# Antibody Fv variants against ketoisovalerate oxidoreductase subunit VorC

Target, VorC: MSKSDKKEPYPVINILECKACGRCLLACPKGVLSMSEELNERGYHYVVYKGEGCSGCANCFYTCPEPLAIEIHIPLKEEKAE

Starting Fv (chains H: and L:, each numbered sequentially): VH: QVQLQESGPGLVKPSETLSLTCTVSGGSISNDYYYWGWIRQPPGKGLEWIGSINYNGFELYNPSLKSRVTISVDTSKNQFSLKMNSMTAADTAVYYCARVPVRLLSIRNSRLRDYLDYWGQGTLVTVSS VL: QSALTQPPSVSGAPGQRVAISCTGSSANIGYRYAVHWYQQLPRTAPKLLIYGNSNRASGVPDRFSGSQSGTSASLVITGLQPEDEADYFCQSFDKSQNSTVFGTGTKVTVL

Modelled complex:
Amino acid sequence: MSKSDKKEPYPVINILECKACGRCLLACPKGVLSMSEELNERGYHYVVYKGEGCSGCANCFYTCPEPLAIEIHIPLKEEKAE
Amino acid sequence: QVQLQESGPGLVKPSETLSLTCTVSGGSISNDYYYWGWIRQPPGKGLEWIGSINYNGFELYNPSLKSRVTISVDTSKNQFSLKMNSMTAADTAVYYCARVPVRLLSIRNSRLRDYLDYWGQGTLVTVSS
Amino acid sequence: QSALTQPPSVSGAPGQRVAISCTGSSANIGYRYAVHWYQQLPRTAPKLLIYGNSNRASGVPDRFSGSQSGTSASLVITGLQPEDEADYFCQSFDKSQNSTVFGTGTKVTVL
Repeated sequence: MSKSDKKEPYPVINILECKACGRCLLACPKGVLSMSEELNERGYHYVVYKGEGCSGCANCFYTCPEPLAIEIHIPLKEEKAE
Repeated sequence: QVQLQESGPGLVKPSETLSLTCTVSGGSISNDYYYWGWIRQPPGKGLEWIGSINYNGFELYNPSLKSRVTISVDTSKNQFSLKMNSMTAADTAVYYCARVPVRLLSIRNSRLRDYLDYWGQGTLVTVSS
Repeated sequence: QSALTQPPSVSGAPGQRVAISCTGSSANIGYRYAVHWYQQLPRTAPKLLIYGNSNRASGVPDRFSGSQSGTSASLVITGLQPEDEADYFCQSFDKSQNSTVFGTGTKVTVL
């Protein structure tokens, strides 16, 4: 994978924790999330990331009622001191 | 350096609406990496989160207050605001605005949310007839 | 009923170590929601001290440290100084209330 070290923020979805409430889609200002056509093992059309375009605002993380379903990865060299 | 300053009336009559504004200086409110929050503290008591907003207008509220609270943002004035309806004596408190960073580091199992790195000085709001 | 409980007060002489507990539940600290700590000097706004369980905010001396274990967290002040006399609050998100919550607060008195 020549670009395994992503430079932009991205959401990470835990497929089995998603219960398809759709709140994260409505909260995303960049429109980079959608519902899968497939079901997870618990019968939900889980959310999927388009693969690009996330700005790192974390709206999806904050709105999700399942706290383990979505994380935001922000690839920075060091923690901000500000 | 980012600074936050609350403004608004210090006295509100029972059943009326509180309206407060927080002015942000030394930095822009139009930033994907911050939320802007309201917190209150009754005299001599603990802290209660009211809600927060980002510059895109995405709102988060304390469910116990949500029915009477509205938070809004005005990016052109670099401000965000709090309205709280149906004020009672129990709502007498110091009201603070604050900045909430989005976590900028990639961290496994991170449930890092809602920490408040810069606070305004606070404004006392008394609800009295 | 507060979701995060702290002792109402602790005291120590200058140079001593004090510890402040923050007792939560499986709905907050025990669900791995990070704990944050604030110092509130008399008649001032709270100031961020520790975030993410153990990370010191900018400008905070290393005699302040935080930790988390199970459903509880702890703030430790070593080398206690007169200027450390303040109220201290913990904070964590609570899944059952769907809200971030603050601890009951601890007054630190320097003898």

All structures and binding effects here are computed, and none has been tested in the lab.

## H:N54->Q, H:F58->H and H:V102->N

This variant ranks far lower than the starting Fv, which remains the template. In the template, H:N54 in CDR-H2 hydrogen-bonds to the target's N59, neighboring H:F58 rests against A27, N59 and T63, and H:V102 in CDR-H3 touches A58 (unprefixed residues are always the target's). The changes lengthen a hydrogen-bonding side chain and make two hydrophobic ones more polar. Any of them could be responsible, and the variant's placement is too uncertain to show which.

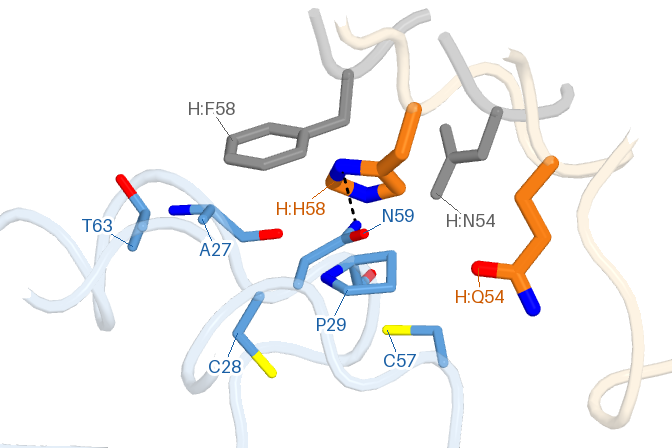
H:F58->H and H:N54->Q near A27, P29, C57, N59 and T63, with old side chains gray, new ones orange and target residues blue. Here and below, any dashes link polar atoms that lie close in one sampled model; the description keeps to bonds found in a majority of the models.

## H:N56->Y and L:A57->P

The pair is predicted to improve binding and becomes the template. H:N56 in CDR-H2 only grazes P29, whereas tyrosine lies against both P29 and C57. An aromatic face suits proline and cysteine, which offer mostly nonpolar surface. Elsewhere, H:D114 gains a hydrogen bond to Y62, while H:D32, H:Y33 and H:F58 give up some packing.

Position L:57 in CDR-L2 makes no lasting contact as either residue. That points to the tyrosine, though this variant cannot separate the two.

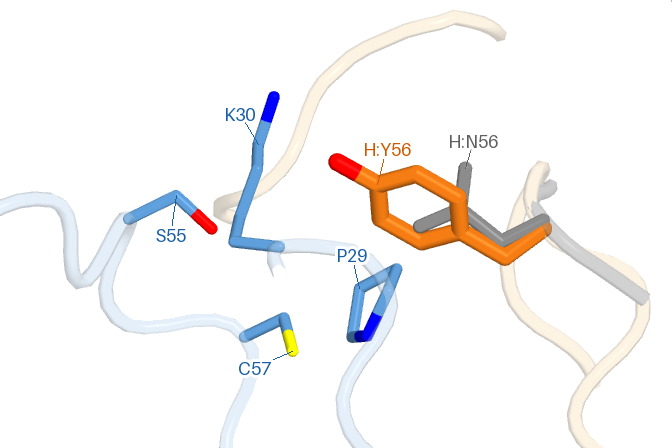
H:N56->Y beside P29, K30, S55 and C57.

## H:R103->Y

Tyrosine at this CDR-H3 position ranks higher and is carried forward. The arginine forms a salt bridge with E79 in the starting Fv but merely lies against it in the template. The tyrosine packs on I74 instead. Covering an isoleucine with a ring plausibly pays more than reaching for a glutamate near the chain's end, where water competes for the charge.

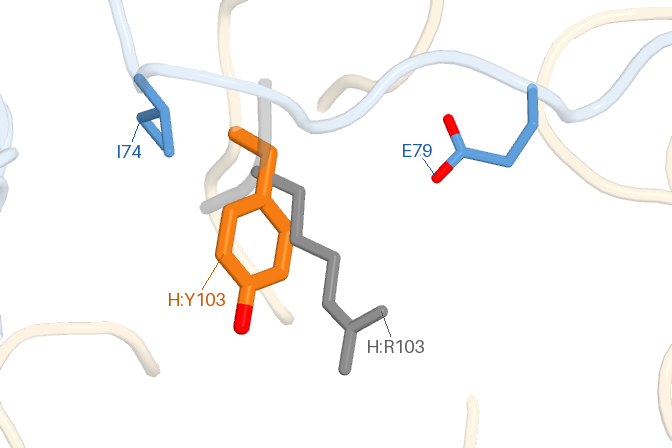
H:R103->Y with I74 and E79.

## H:L104->G

Glycine here is predicted to impair binding, so the template keeps leucine. H:L104 in CDR-H3 sits against I72, on a target strand, and glycine manages only a glancing contact with I74. The likely costs are lost hydrophobic packing and a floppier loop.

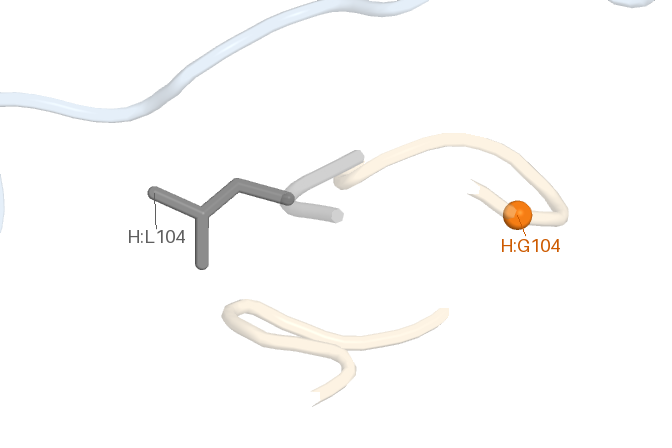
H:L104->G, with the old binder superimposed on the new pose and no target residue near enough to draw.

## H:D32->P and H:S106->D

Together these rank lower and are dropped. H:D32 in CDR-H1 hydrogen-bonds to S55; proline stays in contact but cannot make that bond. In CDR-H3, the previously unengaged position H:106 now touches and hydrogen-bonds to H73, and H:Y56 picks up a bond to S55. On paper the contacts look no poorer, so they don't explain the result. Backbone strain from proline is one possibility.

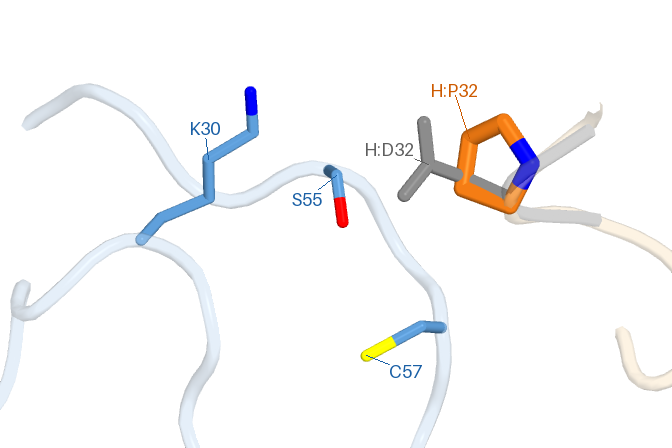
H:D32->P near K30, S55 and C57.

## H:V102->D, L:Y33->T and L:F93->Y

This combination is predicted to impair binding severely and is not kept. H:V102 lightly touches G56, A58 and Y62, and L:Y33 in CDR-L1 packs on F61. Neither replacement holds a contact, although L:Y93 in CDR-L3 preserves phenylalanine's packing on F61 and Y62.

The Fv shifts, gaining a salt bridge from L:R32 to E71 but losing the H:D32 bond to S55 and L:Y31's contact with P67. A charge beside an uncharged patch and a missing ring at F61 are both reasonable suspects.

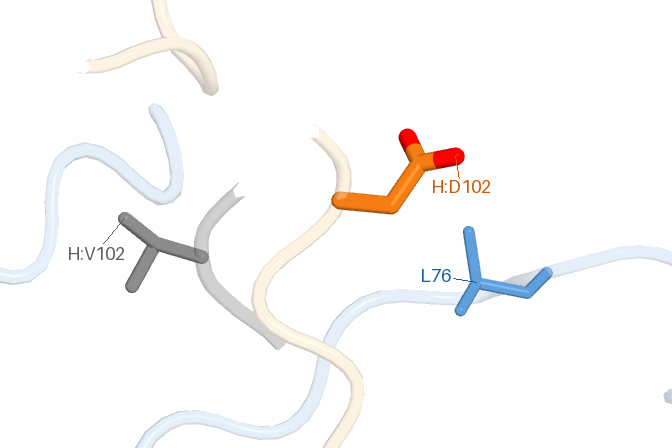
H:V102->D, with the old binder superimposed on the new pose and L76 drawn.

## H:E59->T and H:Y103->R

The variant ranks lower, leaving the template as it is. Position H:59 in CDR-H2 stays clear of the target either way. Arginine at H:103 restores the E79 salt bridge and gives up the ring's contact with I74, which H:Y33 now touches. The threonine may contribute, but the result agrees with the earlier single change favoring tyrosine.

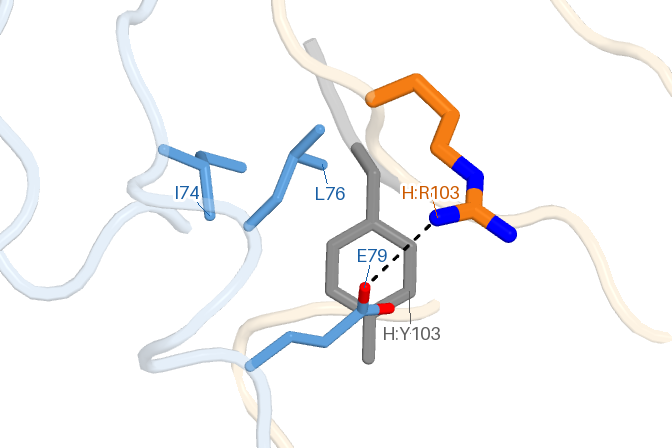
H:Y103->R among I74, L76 and E79.

## H:Y56->S

Serine ranks far below the template and is discarded. It hydrogen-bonds to N59 but no longer covers P29 and C57. The loss also spreads: H:D32 lets go of S55, H:Y33 of P9 and L:Y31 of P67. This suggests that the ring helps seat the whole Fv, a job the new hydrogen bond cannot take over.

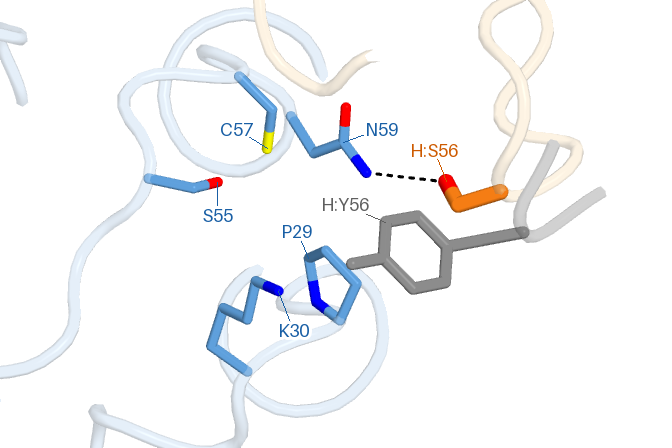
H:Y56->S with P29, K30, S55, C57 and N59.

## H:L104->Q

Predicted binding weakens with glutamine, and leucine stays. The side chain contacts H73 in place of I72. Glutamine has comparable bulk, but its polar tip is a poorer partner for isoleucine, so simply filling the position seems insufficient.

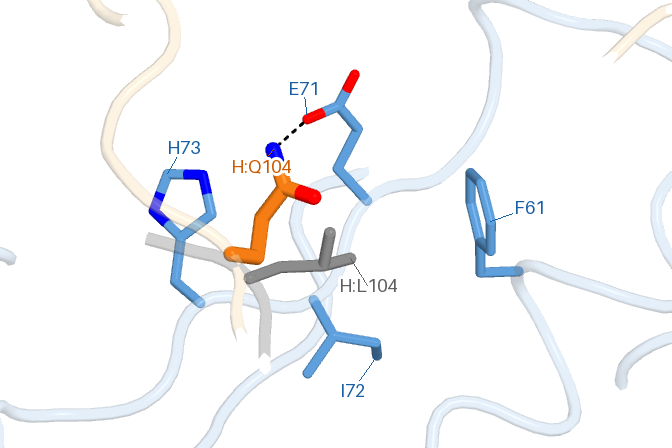
H:L104->Q near F61, E71, I72 and H73.

## H:L104->P and L:Y33->F

These changes rank lower and are left out. Proline packs on I74 instead of I72, and H:Y33 also gains contact with I74. In CDR-L1, phenylalanine loses the F61 contact despite lacking only tyrosine's hydroxyl. The blame cannot be divided, but every replacement tried at H:104 gives up I72 and belongs to a lower-ranking variant.

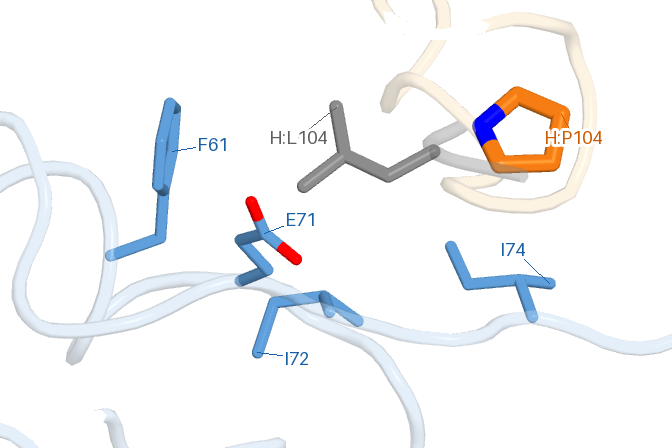
H:L104->P near F61, E71, I72 and I74.

## H:Y56->N

Restoring the original asparagine is predicted to impair binding sharply, so tyrosine remains. Asparagine just brushes P29 and C57, and the Fv moves, with H:Y33 coming against I74. Because L:P57 is still present, this variant isolates the tyrosine's value in the current template. As with serine, a small polar side chain appears unable to cover the patch.

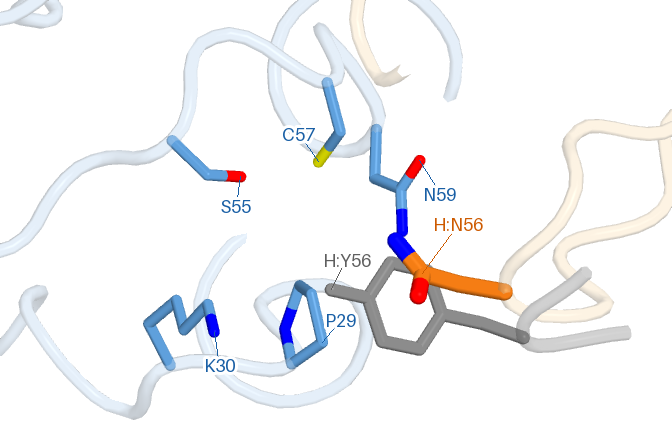
H:Y56->N beside P29, K30, S55, C57 and N59.

## H:Y56->W, H:R111->Y and L:F93->Y

This set ranks lower and is not adopted. Tryptophan still covers P29 and C57, and H:Y111 gives CDR-H3 new packing on L68 and E71, where arginine has no steady partner. However, the pose shifts and CDR-L3 pulls away. L:Y93 loses F61 and Y62, while L:K95 and L:N98 lose their hydrogen bonds to the backbone of F61, Y62 and C64.

That loss may outweigh the gains. L:Y93 keeps its packing in the earlier variant containing it, so its hydroxyl is not clearly the cause.

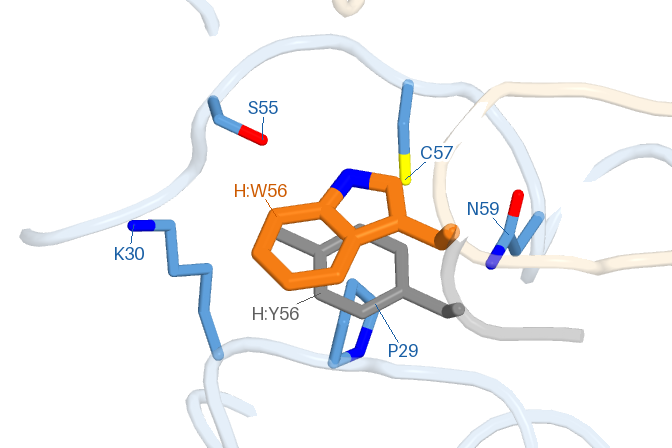
H:Y56->W with P29, K30, S55, C57 and N59.

## H:V102->L, H:L105->D and H:D114->S

These CDR-H3 changes are predicted to improve binding, and all enter the template. Where valine only skims G56, A58 and Y62, the longer leucine packs against C57 and Y62. H:L105 has loose contacts with I72, H73, I74 and L76, and aspartate trades them for a faint one with K77. H:S114 gives up aspartate's hydrogen bond to Y62, and H:R108 settles against L76.

Better hydrophobic filling at H:102 is an attractive explanation, but none of these changes is tested alone.

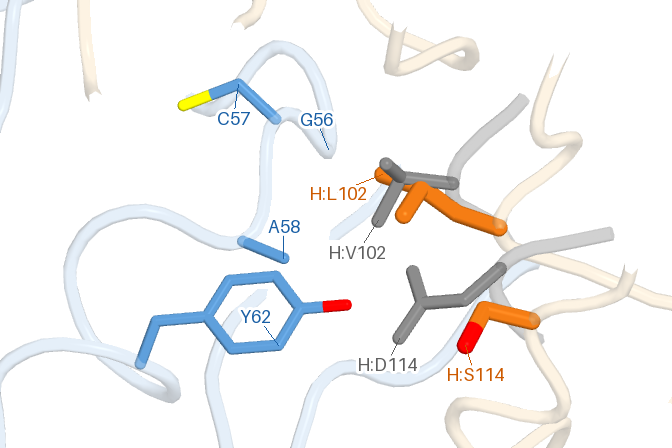
H:V102->L and H:D114->S around G56, C57, A58 and Y62.

## H:Y103->S

The ranking falls steeply with serine, and tyrosine is retained. In this template, H:Y103 packs on G56, I72 and I74 and hydrogen-bonds to the G56 backbone, tying a target loop to the strand region. Serine keeps only a trace of the I74 contact.

The Fv repositions, bringing H:L104 and H:I107 onto H73 but breaking the H:D32 bond to S55, H:R108's packing on L76 and a salt bridge from H:R111 to E71. A hydroxyl apparently needs the ring's reach and surface to be useful here.

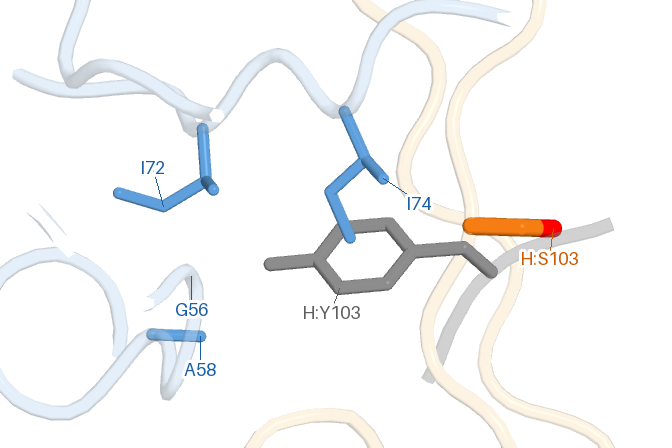
H:Y103->S among G56, A58, I72 and I74.

## L:R32->Y

This change ranks about level with the template, which keeps arginine. The CDR-L1 position exchanges a salt bridge with E71 for packing on L68. Meanwhile, H:R111 packs on E71, L:K95 gains a bond to the Y62 backbone, and H:Y35 loses one to the C57 backbone. The trades seem to cancel, suggesting that this spot accepts either chemistry.

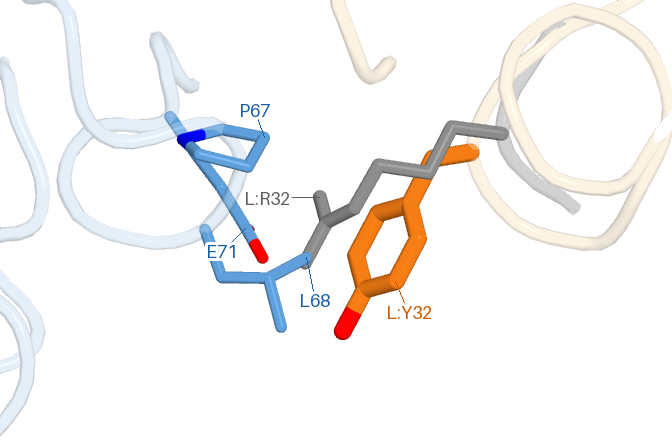
L:R32->Y near P67, L68 and E71.

## H:N54->Y, H:Y103->V and H:R108->L

A large drop in predicted binding rules this variant out. The changes replace the asparagine bonded to N59, the tyrosine spanning G56, I72 and I74, and the arginine lying on L76. No reliable pose emerges, so the new contacts are unknown. Losing H:Y103 is a plausible cause given the serine result, though both variants that alter H:N54 also lack a dependable pose.

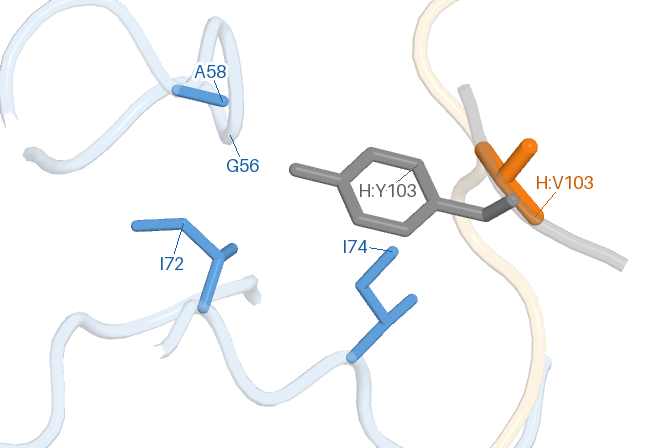
H:Y103->V with G56, A58, I72 and I74.

## The resulting design

The best Fv carries H:N56->Y, H:V102->L, H:R103->Y, H:L105->D, H:D114->S and L:A57->P. It ranks far higher than the start, and its interface is modeled with confidence.

Final Fv: VH: QVQLQESGPGLVKPSETLSLTCTVSGGSISNDYYYWGWIRQPPGKGLEWIGSINYYGFELYNPSLKSRVTISVDTSKNQFSLKMNSMTAADTAVYYCARVPLYLDSIRNSRLRSYLDYWGQGTLVTVSS VL: QSALTQPPSVSGAPGQRVAISCTGSSANIGYRYAVHWYQQLPRTAPKLLIYGNSNRPSGVPDRFSGSQSGTSASLVITGLQPEDEADYFCQSFDKSQNSTVFGTGTKVTVL

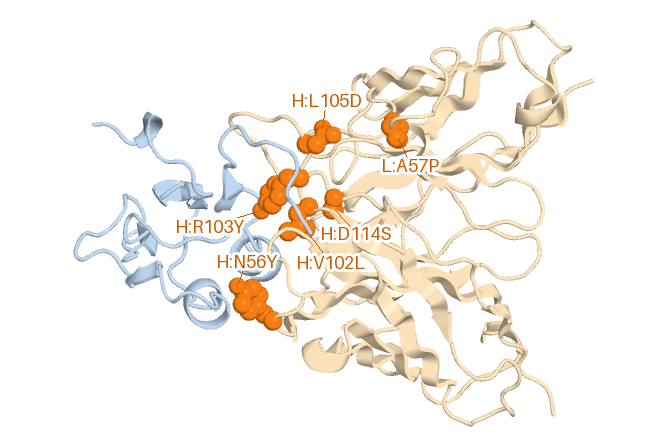
The final complex, with VorC pale blue, the Fv pale orange and side chains that differ from the start as orange spheres.

## What VorC wants from a binder

The predictions most clearly favor two tyrosines: H:Y56 over P29 and C57, and H:Y103 across G56, I72 and I74. Leucine is preferred at H:104, probably for its packing on I72 in the earlier template. It also suits H:102, beside C57 and Y62, although that evidence comes from a combined change.

The target helix bearing N59, F61 and Y62 gathers much of the remaining interface. H:Y35, H:F58, H:L60, H:L112, L:Y33 and L:F93 supply aromatic or aliphatic surface there. Polar contacts surround this packing: H:N54 and H:Y35 bond to N59, H:D32 to S55, and L:K95 and L:N98 to the target backbone. These look worth preserving, though none is tested alone.

The models disfavor small polar residues at H:56 and H:103, and probably polar ones at H:102. Salt bridges look more negotiable, since tyrosine matches arginine at L:32 and beats it at H:103. Avoid giving up well-fitted nonpolar packing just to gain a hydrogen bond or charge pair.